# Redesigning a minibinder for a bacterial MEKHLA domain

The starting design is a helical minibinder of 86 residues, and it has no reliably predicted way of sitting on its target, a MEKHLA domain-containing protein from bacteria. None of these binders has been made or tested, so every structure and binding effect is computed.

Target sequence: MNAPHLTENEHRRIACIAESYARLTGRPLVADSDADPVEALWRAPMAIVAHGTEADPIFFFGNRTALVLFEMDFDEFRRLPSRFSAEPLLREERARLLERVTKNGIIADYAGVRISASGRRFRIANASVWNLTDRRGNAVGQAAAFSEWIEMTATT

Starting binder: MSEEEFIVLVNKTGMRIWLLINKNNNPEEALEYVKEQLEEVDDDDKEEFLSEVIEIIEALIKSADPDKKEALEWALERAKELKEEL

In silico complex, binder last:
């Protein structure tokens, strides 16, 4: 799957994913890129996704690994409201998650069930979730990264 | 229908609507898919299901490319008509 063609503004927005992670943790999210952090995010061997600050957040990025997992191409994914890809958390769990991410900027133990374009359910584990800011501190959105998932059967 | 089953069905329907219109520009197939899923929904839940589908289409319209908005608006009106006919 080829890297998407991006405008300068899109590229800057996506670069915030890596920059915010490094700012929050002191460590790089992905291996160093010689020239382009967005290319490094795209090729990373983990799923990386991000949504904006809309009231019903829309994805603006999903890397190659995430797109294969969610069974979409980039243009499809970046128009998708993120809530369609996830089973909701219980209200109290969601509130506690939001409080931790707001207070600390990042968590690294998120688990939940995601839903692909074909309706496949898969459980992610040990996912990092962090708030995205630009260099001026303005909110850009929220990102998640994960390397572990288990396909779920239709046994419920 | 359990709450979990309902939520999965709504999300799957939303993703399918999005794929059929956004990728294939096929609002008629999207509507037929909605009708098929509606048949699987308990009578007591049909109105809520269509309300969720309507909200999905409204959200898609807000972010859609201009060349997809007409198809999404057509689907929106057809979904509203289905809800009125319940």
């Amino acid at each position: 799957m080829n890297a998407p063609h991006l405008t300068e503004n899109e590229h800057r927005r996506i670069a915030c994913i890596a920059e915010s992670y490094a700012r929050l943790t002191g460590r790089p999210l992905v291996a160093d890129s010689d020239a382009d952090p967005v290319e490094a995010l795209w090729r990373a061997p983990m799923a990386i996704v991000a949504h904006g600050t809309e009231a019903d957040p829309i994805f603006f990025f999903g890397n190659r690994t995430a797109l294969v997992l969610f069974e979409m191409d980039f243009d499809e994914f970046r128009r998708l409201p993120s809530r369609f890809s996830a089973e909701p958390l219980l209200r109290e769990e969601r509130a506690r998650l939001l409080e931790r991410v707001t207070k600390n900027g990042i968590i690294a133990d998120y688990a939940g069930v995601r839903i692909s374009a074909s309706g496949r359910r898969f459980r992610i584990a040990n996912a990092s979730v962090w708030n995205l800011t630009d260099r001026r501190g303005n909110a850009v959105g929220q990102a998640a990264a994960f390397s572990e998932w288990i396909e779920m059967t239709a046994t419920t | 229908m359990s709450e979990e089953e309902f939520i999965v069905l709504v999300n799957k329907t939303g993703m399918r609507i999005w794929l059929l219109i956004n990728k294939n520009n096929n609002p008629e197939e999207a509507l037929e898919y909605v009708k098929e899923q509606l048949e699987e929904v308990d009578d007591d839940d049909k109105e809520e299901f269509l309300s969720e589908v309507i909200e999905i289409i409204e959200a898609l319209i807000k972010s859609a490319d201009p060349d997809k908005k007409e198809a999404l608006e057509w689907a929106l009106e057809r979904a509203k008509e289905l809800k009125e006919e319940l």

Each variant is built on, and compared with, the best design so far, called the template. All changes are to the binder.

## E5K

This change reverses the charge of E5 in helix 1, which has no assignable partner. If E5K is made, predicted binding to the target is comparable. The binder's placement remains uncertain, and the starting design stays the template.

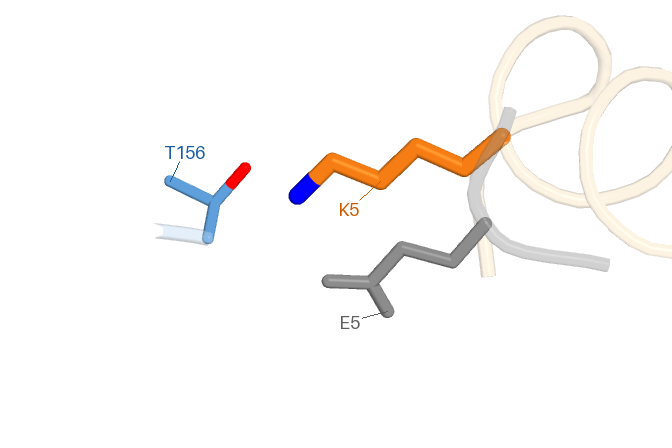
E5K with target T156, showing the old side chain in gray, the new one in orange and the target in blue. Here and below, any dashes link polar atoms that lie close in one sampled model; the text goes by what most predictions agree on, which may be fewer bonds.

## V8I and L19F

Two hydrophobic residues in helix 1 grow larger, neither with an established contact. The predicted effect on binding, relative to the template, is essentially nothing. There is still no dependable pose to interpret, and neither change is kept.

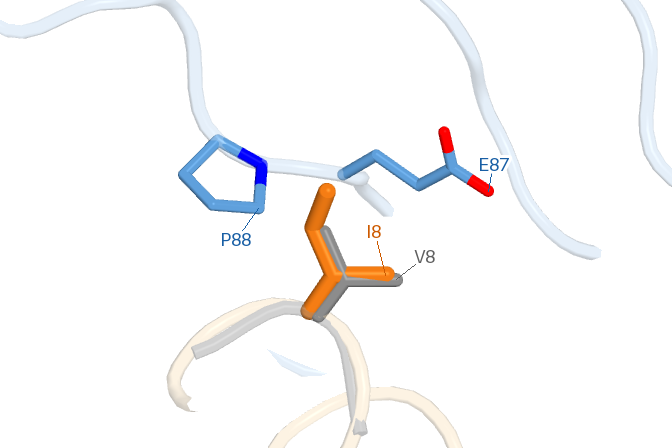
V8I with target E87 and P88, the old binder overlaid on the new pose.

## S63A

S63 in helix 3, also without a defined partner, loses its hydroxyl. If the binder undergoes S63A, its complex is expected to form far more readily.

The binder now has a defined pose, with A63 against target I58. Alanine favors helices and is less polar than serine, which may suit a position facing a hydrophobic side chain. This variant becomes the template.

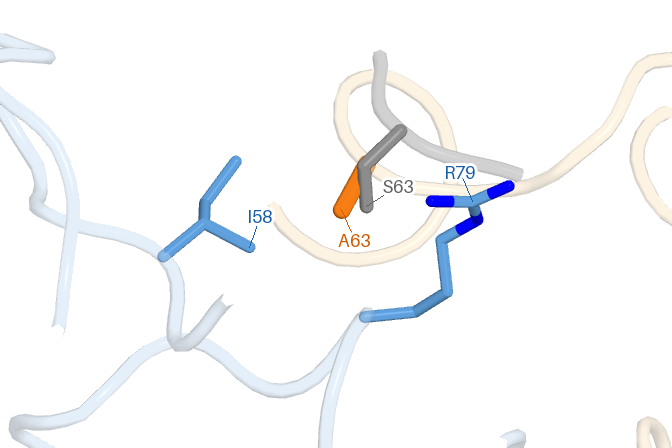
S63A with target I58 and R79.

## I7V and L19Y

In helix 1, I7 rests on target P88 and L19 on target E76. With valine and tyrosine in their respective places, predicted affinity goes down sharply.

V7 still meets P88, while Y19 lies against target A117. Binder N11 loses its backbone partners, target F84 and A86, and gains a hydrogen bond to target R83. A bulky tyrosine or a shortened anchor could be unsettling the helix, but their effects cannot be separated. Both are dropped.

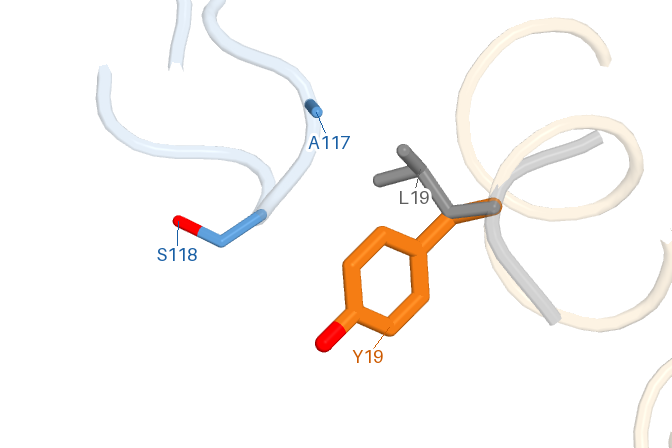
L19Y with target A117 and S118, the old binder overlaid on the new pose.

## W18F

W18 in helix 1 lies against target E76 and R79 and hydrogen bonds to the E76 backbone. With W18F, the binder is predicted to rank above the template.

F18 gives up that bond, keeps both neighbors and reaches target L80. The pose shifts, bringing binder V8 onto target P88 and binder L19 onto target A117, while binder N11 trades its bonds to the target's F84 and A86 backbone for one to R83. The smaller ring probably lets the helix settle more snugly. W18F is kept.

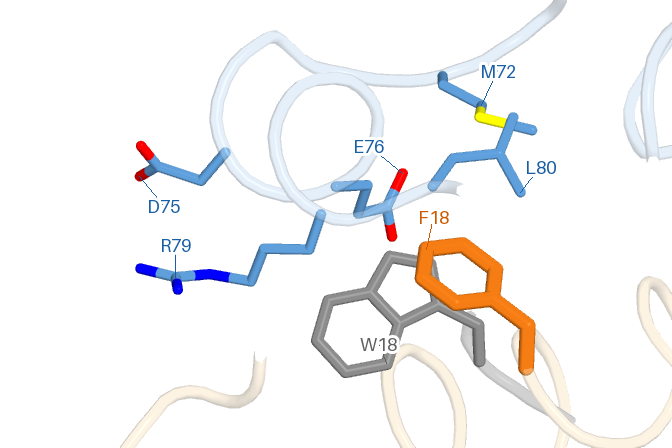
W18F with target M72, E76, R79 and L80.

## K23R

K23 in helix 1 touches target E76 and forms a salt bridge with it. With arginine there, predicted binding is far up on the template.

R23 preserves the salt bridge and adds a hydrogen bond to the backbone of target E71. Its broad guanidinium group can serve both partners, plausibly tying the helix to this target loop. K23R is carried forward.

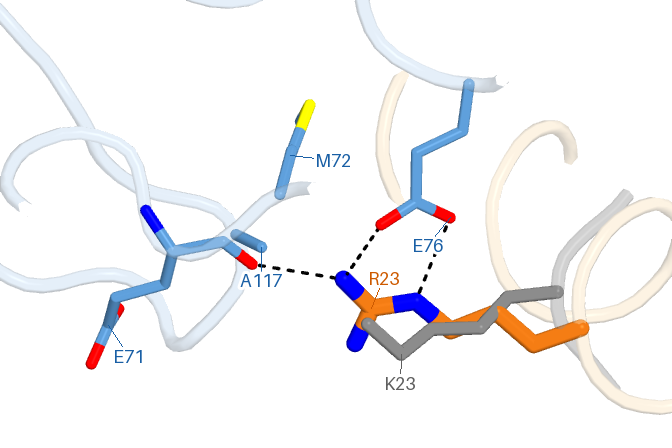
K23R with target E71, M72, E76 and A117.

## F18Q

A polar amide replaces the ring that rests on target E76, R79 and L80. If F18Q is made, binding is predicted to be much poorer.

Q18 touches L80 and hydrogen bonds to the backbone of E76 and R79, while binder A63 loses its backbone hydrogen bond to R79. The new bonds probably fail to repay the cost of pulling an amide from water and losing the ring's packing. F18 stays.

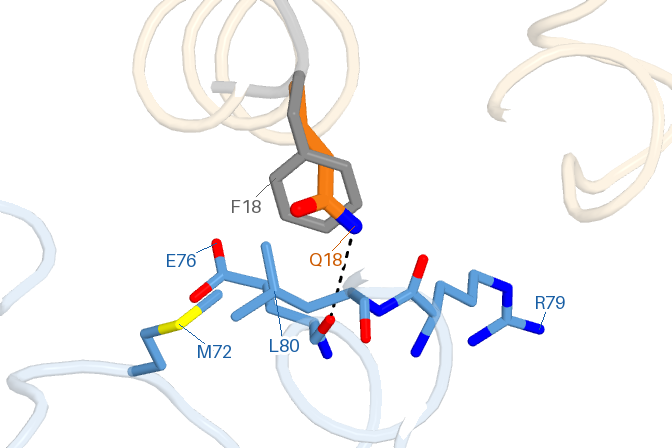
F18Q with target M72, E76, R79 and L80.

## N22Q

N22 in helix 1 has no lasting contact with the target, and glutamine lengthens it by one carbon. What this does to modelled binding is next to nothing. Q22 reaches target E76, but a flexible side chain at the rim may gain little from the encounter. The template is unchanged.

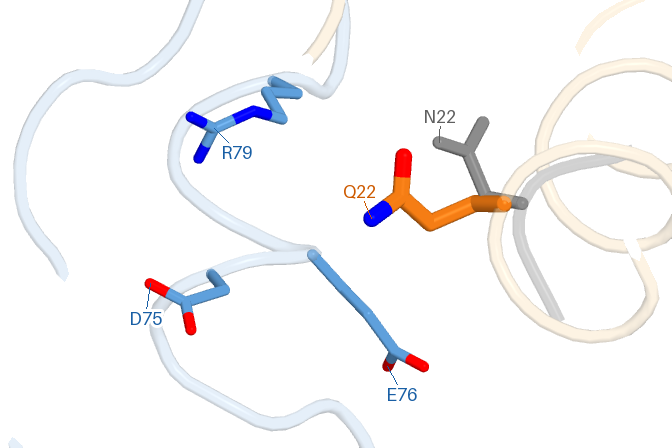
N22Q with target D75, E76 and R79.

## R23M

Methionine removes the group that bonds to the target's E71 backbone and pairs with its E76. After this change, the complex is expected to form about as readily.

M23 nestles against target M72, E76 and A117, and binder N11 switches a hydrogen bond from target R83 to the target's A86 backbone. Hydrophobic packing appears to compensate for the lost polar bonds, so reaching the E71–M72 loop may matter more than charge. The template keeps R23.

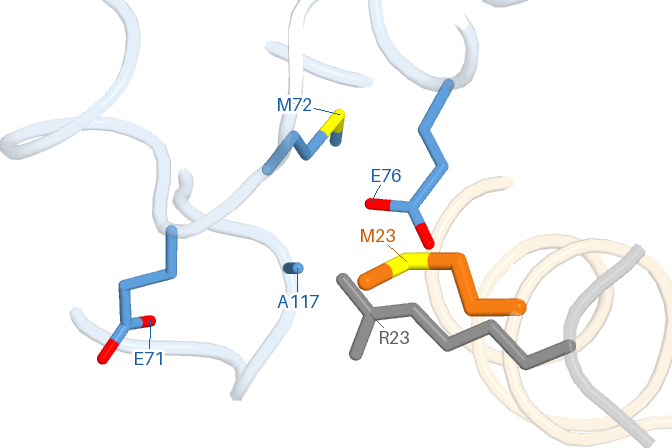
R23M with target E71, M72, E76 and A117.

## L60F

L60 in helix 3 sits against target P81. When it becomes phenylalanine, predicted affinity falls steeply.

F60 touches target F84 as well as P81, but hydrogen bonds disappear between binder N11 and the target's R83 backbone, and between the binder's A63 backbone and target R79. The larger ring may act as a wedge, making a contact at its neighbors' expense. L60 is retained.

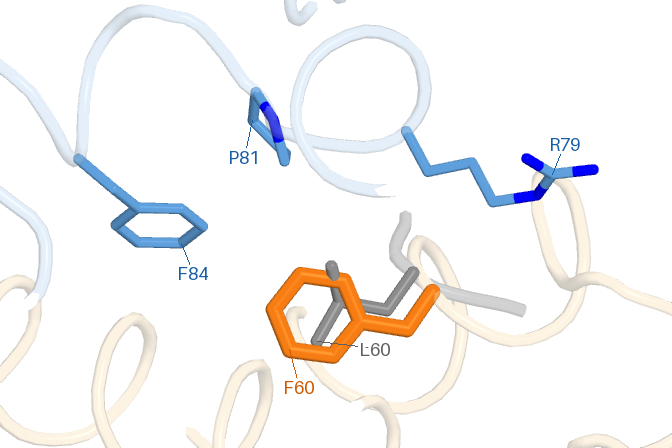
L60F with target R79, P81 and F84.

## L19E

L19, which lies on target A117, takes on a negative charge. With L19E, the binder is predicted to rank far below the template.

E19 still touches A117, and binder A63 gains contact with target R79, so the contacts alone do not explain the drop. A carboxylate may be costly to shield from water beside an alanine, and target E76 could repel it. The change is discarded.

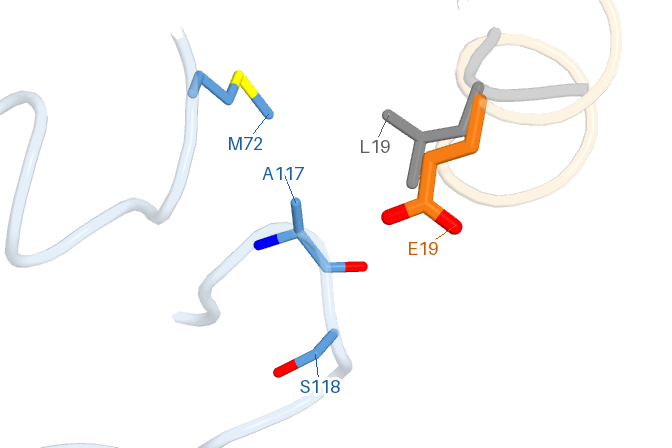
L19E with target M72, A117 and S118.

## E4L and A59T

E4 in helix 1 only grazes target L90, and A59 in helix 3 hardly reaches target D56. E4L and A59T together put predicted binding up on the template.

L4 now rests on target P88, and T59 makes fuller contact with D56. Leucine suits proline's nonpolar ring, and threonine may fill space that alanine leaves open. Either or both could supply the gain, and both join the template.

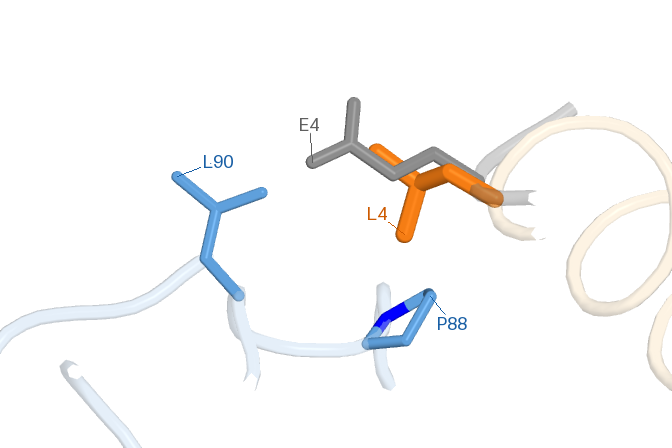
E4L with target P88 and L90.

## F18M and D65G

F18 contacts target E76, R79 and L80, while D65, in a binder loop, leans on R79. If they become methionine and glycine, binding is expected to be poorer.

M18 holds only L80, and G65 scarcely brushes R79. Both changes withdraw packing from that arginine, and glycine may also loosen the loop, so neither can be singled out. The template stands.

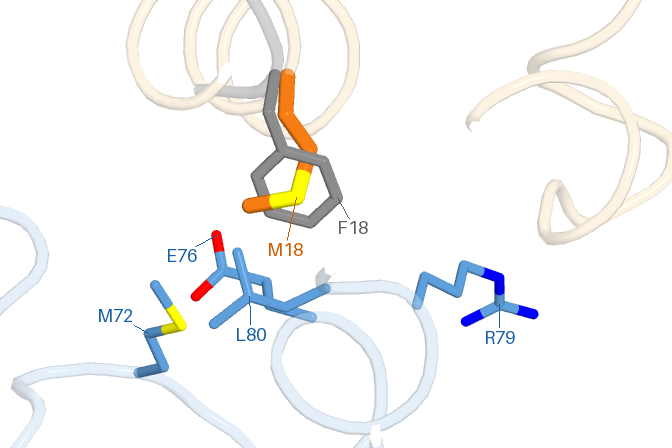
F18M with target M72, E76, R79 and L80.

## L60S

The leucine against target P81 becomes a small, polar serine. What this variant does to predicted binding is reduce it.

S60 has no persistent partner on the target. Binder M15 and F18 pick up contacts elsewhere, but these apparently cannot replace the hydrophobic cover over P81. The template keeps its leucine.

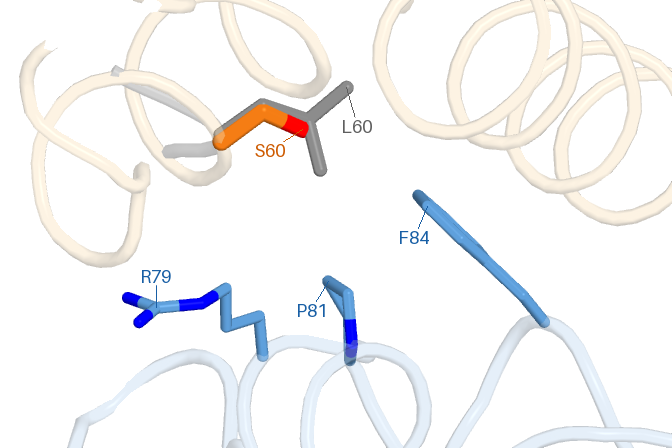
L60S with target R79, P81 and F84.

## F18A and I56M

This variant removes the ring lying on target E76, R79 and L80, and puts methionine in place of I56, a helix 3 residue touching target F84. If the binder undergoes both changes, its complex is predicted to form much less readily.

A18 only skims L80 and F84, while M56 maintains the F84 contact. A gap left by the ring is a plausible cause, though I56M may contribute. Neither is kept.

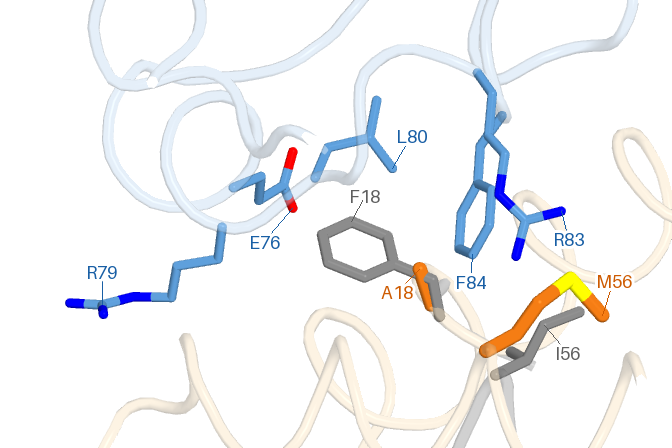
F18A and I56M with target E76, R79, L80, R83 and F84.

## A63Y

A63 touches target I58 and R79, and its backbone hydrogen bonds to R79. Predicted affinity for the A63Y variant stays about the same.

Y63 keeps I58 and the backbone bond and reaches target E54, while binder T59 loses touch with target D56. There is evidently room for a ring, which suggests that alanine's advantage over serine lies in something other than size, perhaps nonpolar contact with I58. A63 remains.

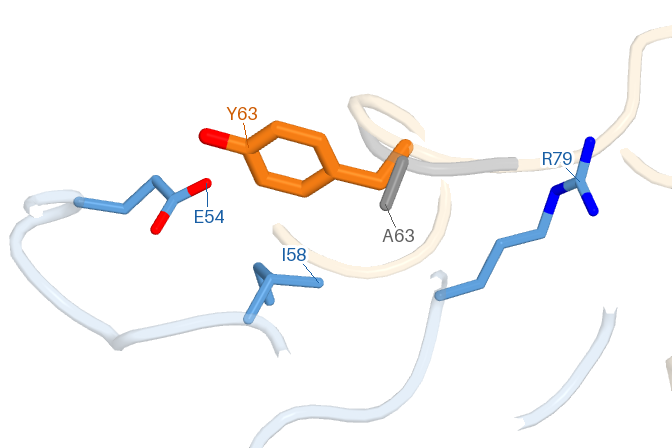
A63Y with target E54, I58 and R79.

## The resulting design

The best design carries E4L, W18F, K23R, A59T and S63A. It is predicted to bind far better than the start, through a confidently modelled interface built mainly from helices 1 and 3.

Final binder: MSELEFIVLVNKTGMRIFLLINRNNNPEEALEYVKEQLEEVDDDDKEEFLSEVIEIIETLIKAADPDKKEALEWALERAKELKEEL

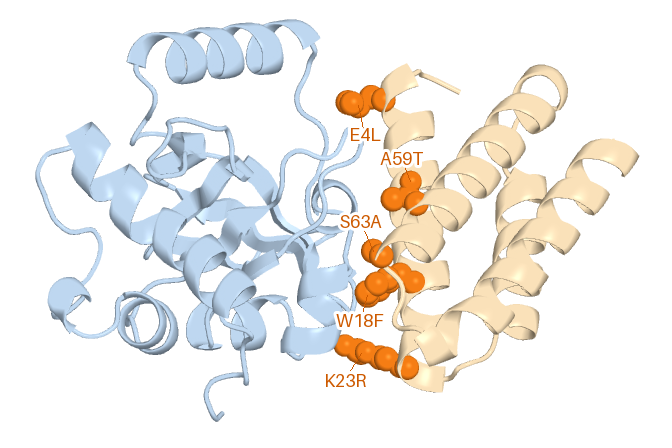
The final complex, with the target in pale blue, the binder in pale orange and the side chains that differ from the start as orange spheres.

## What this target wants from a binder

The predictions favor a largely hydrophobic face on helix 1. Binder L4, I7 and V8 gather around target P88, and binder M15 covers target M72, L80 and F84. Binder F18 spans target E76, R79 and L80, and phenylalanine fares better there than tryptophan or glutamine. Leucine at position 19 suits target A117.

Polar contacts accompany this face. Binder N11 hydrogen bonds to target R83 and binder E3 pairs with target R91, though neither position is varied here. Position 23 favors a long side chain that reaches the target's E71–M72 loop, with arginine and methionine doing about equally well.

On helix 3, the predictions favor a medium-sized hydrophobic residue, leucine, at position 60 against target P81, with binder I56 and T59 meeting target F84 and D56 respectively. Position 63 accepts alanine or tyrosine against target I58, with its backbone bonded to target R79.

The predictions argue against serine at 60 or 63, phenylalanine at 60, a negative charge at 19 and removing the ring at 18. They also show that an added contact is no guarantee of improvement, especially when it comes at the cost of existing packing or backbone hydrogen bonds.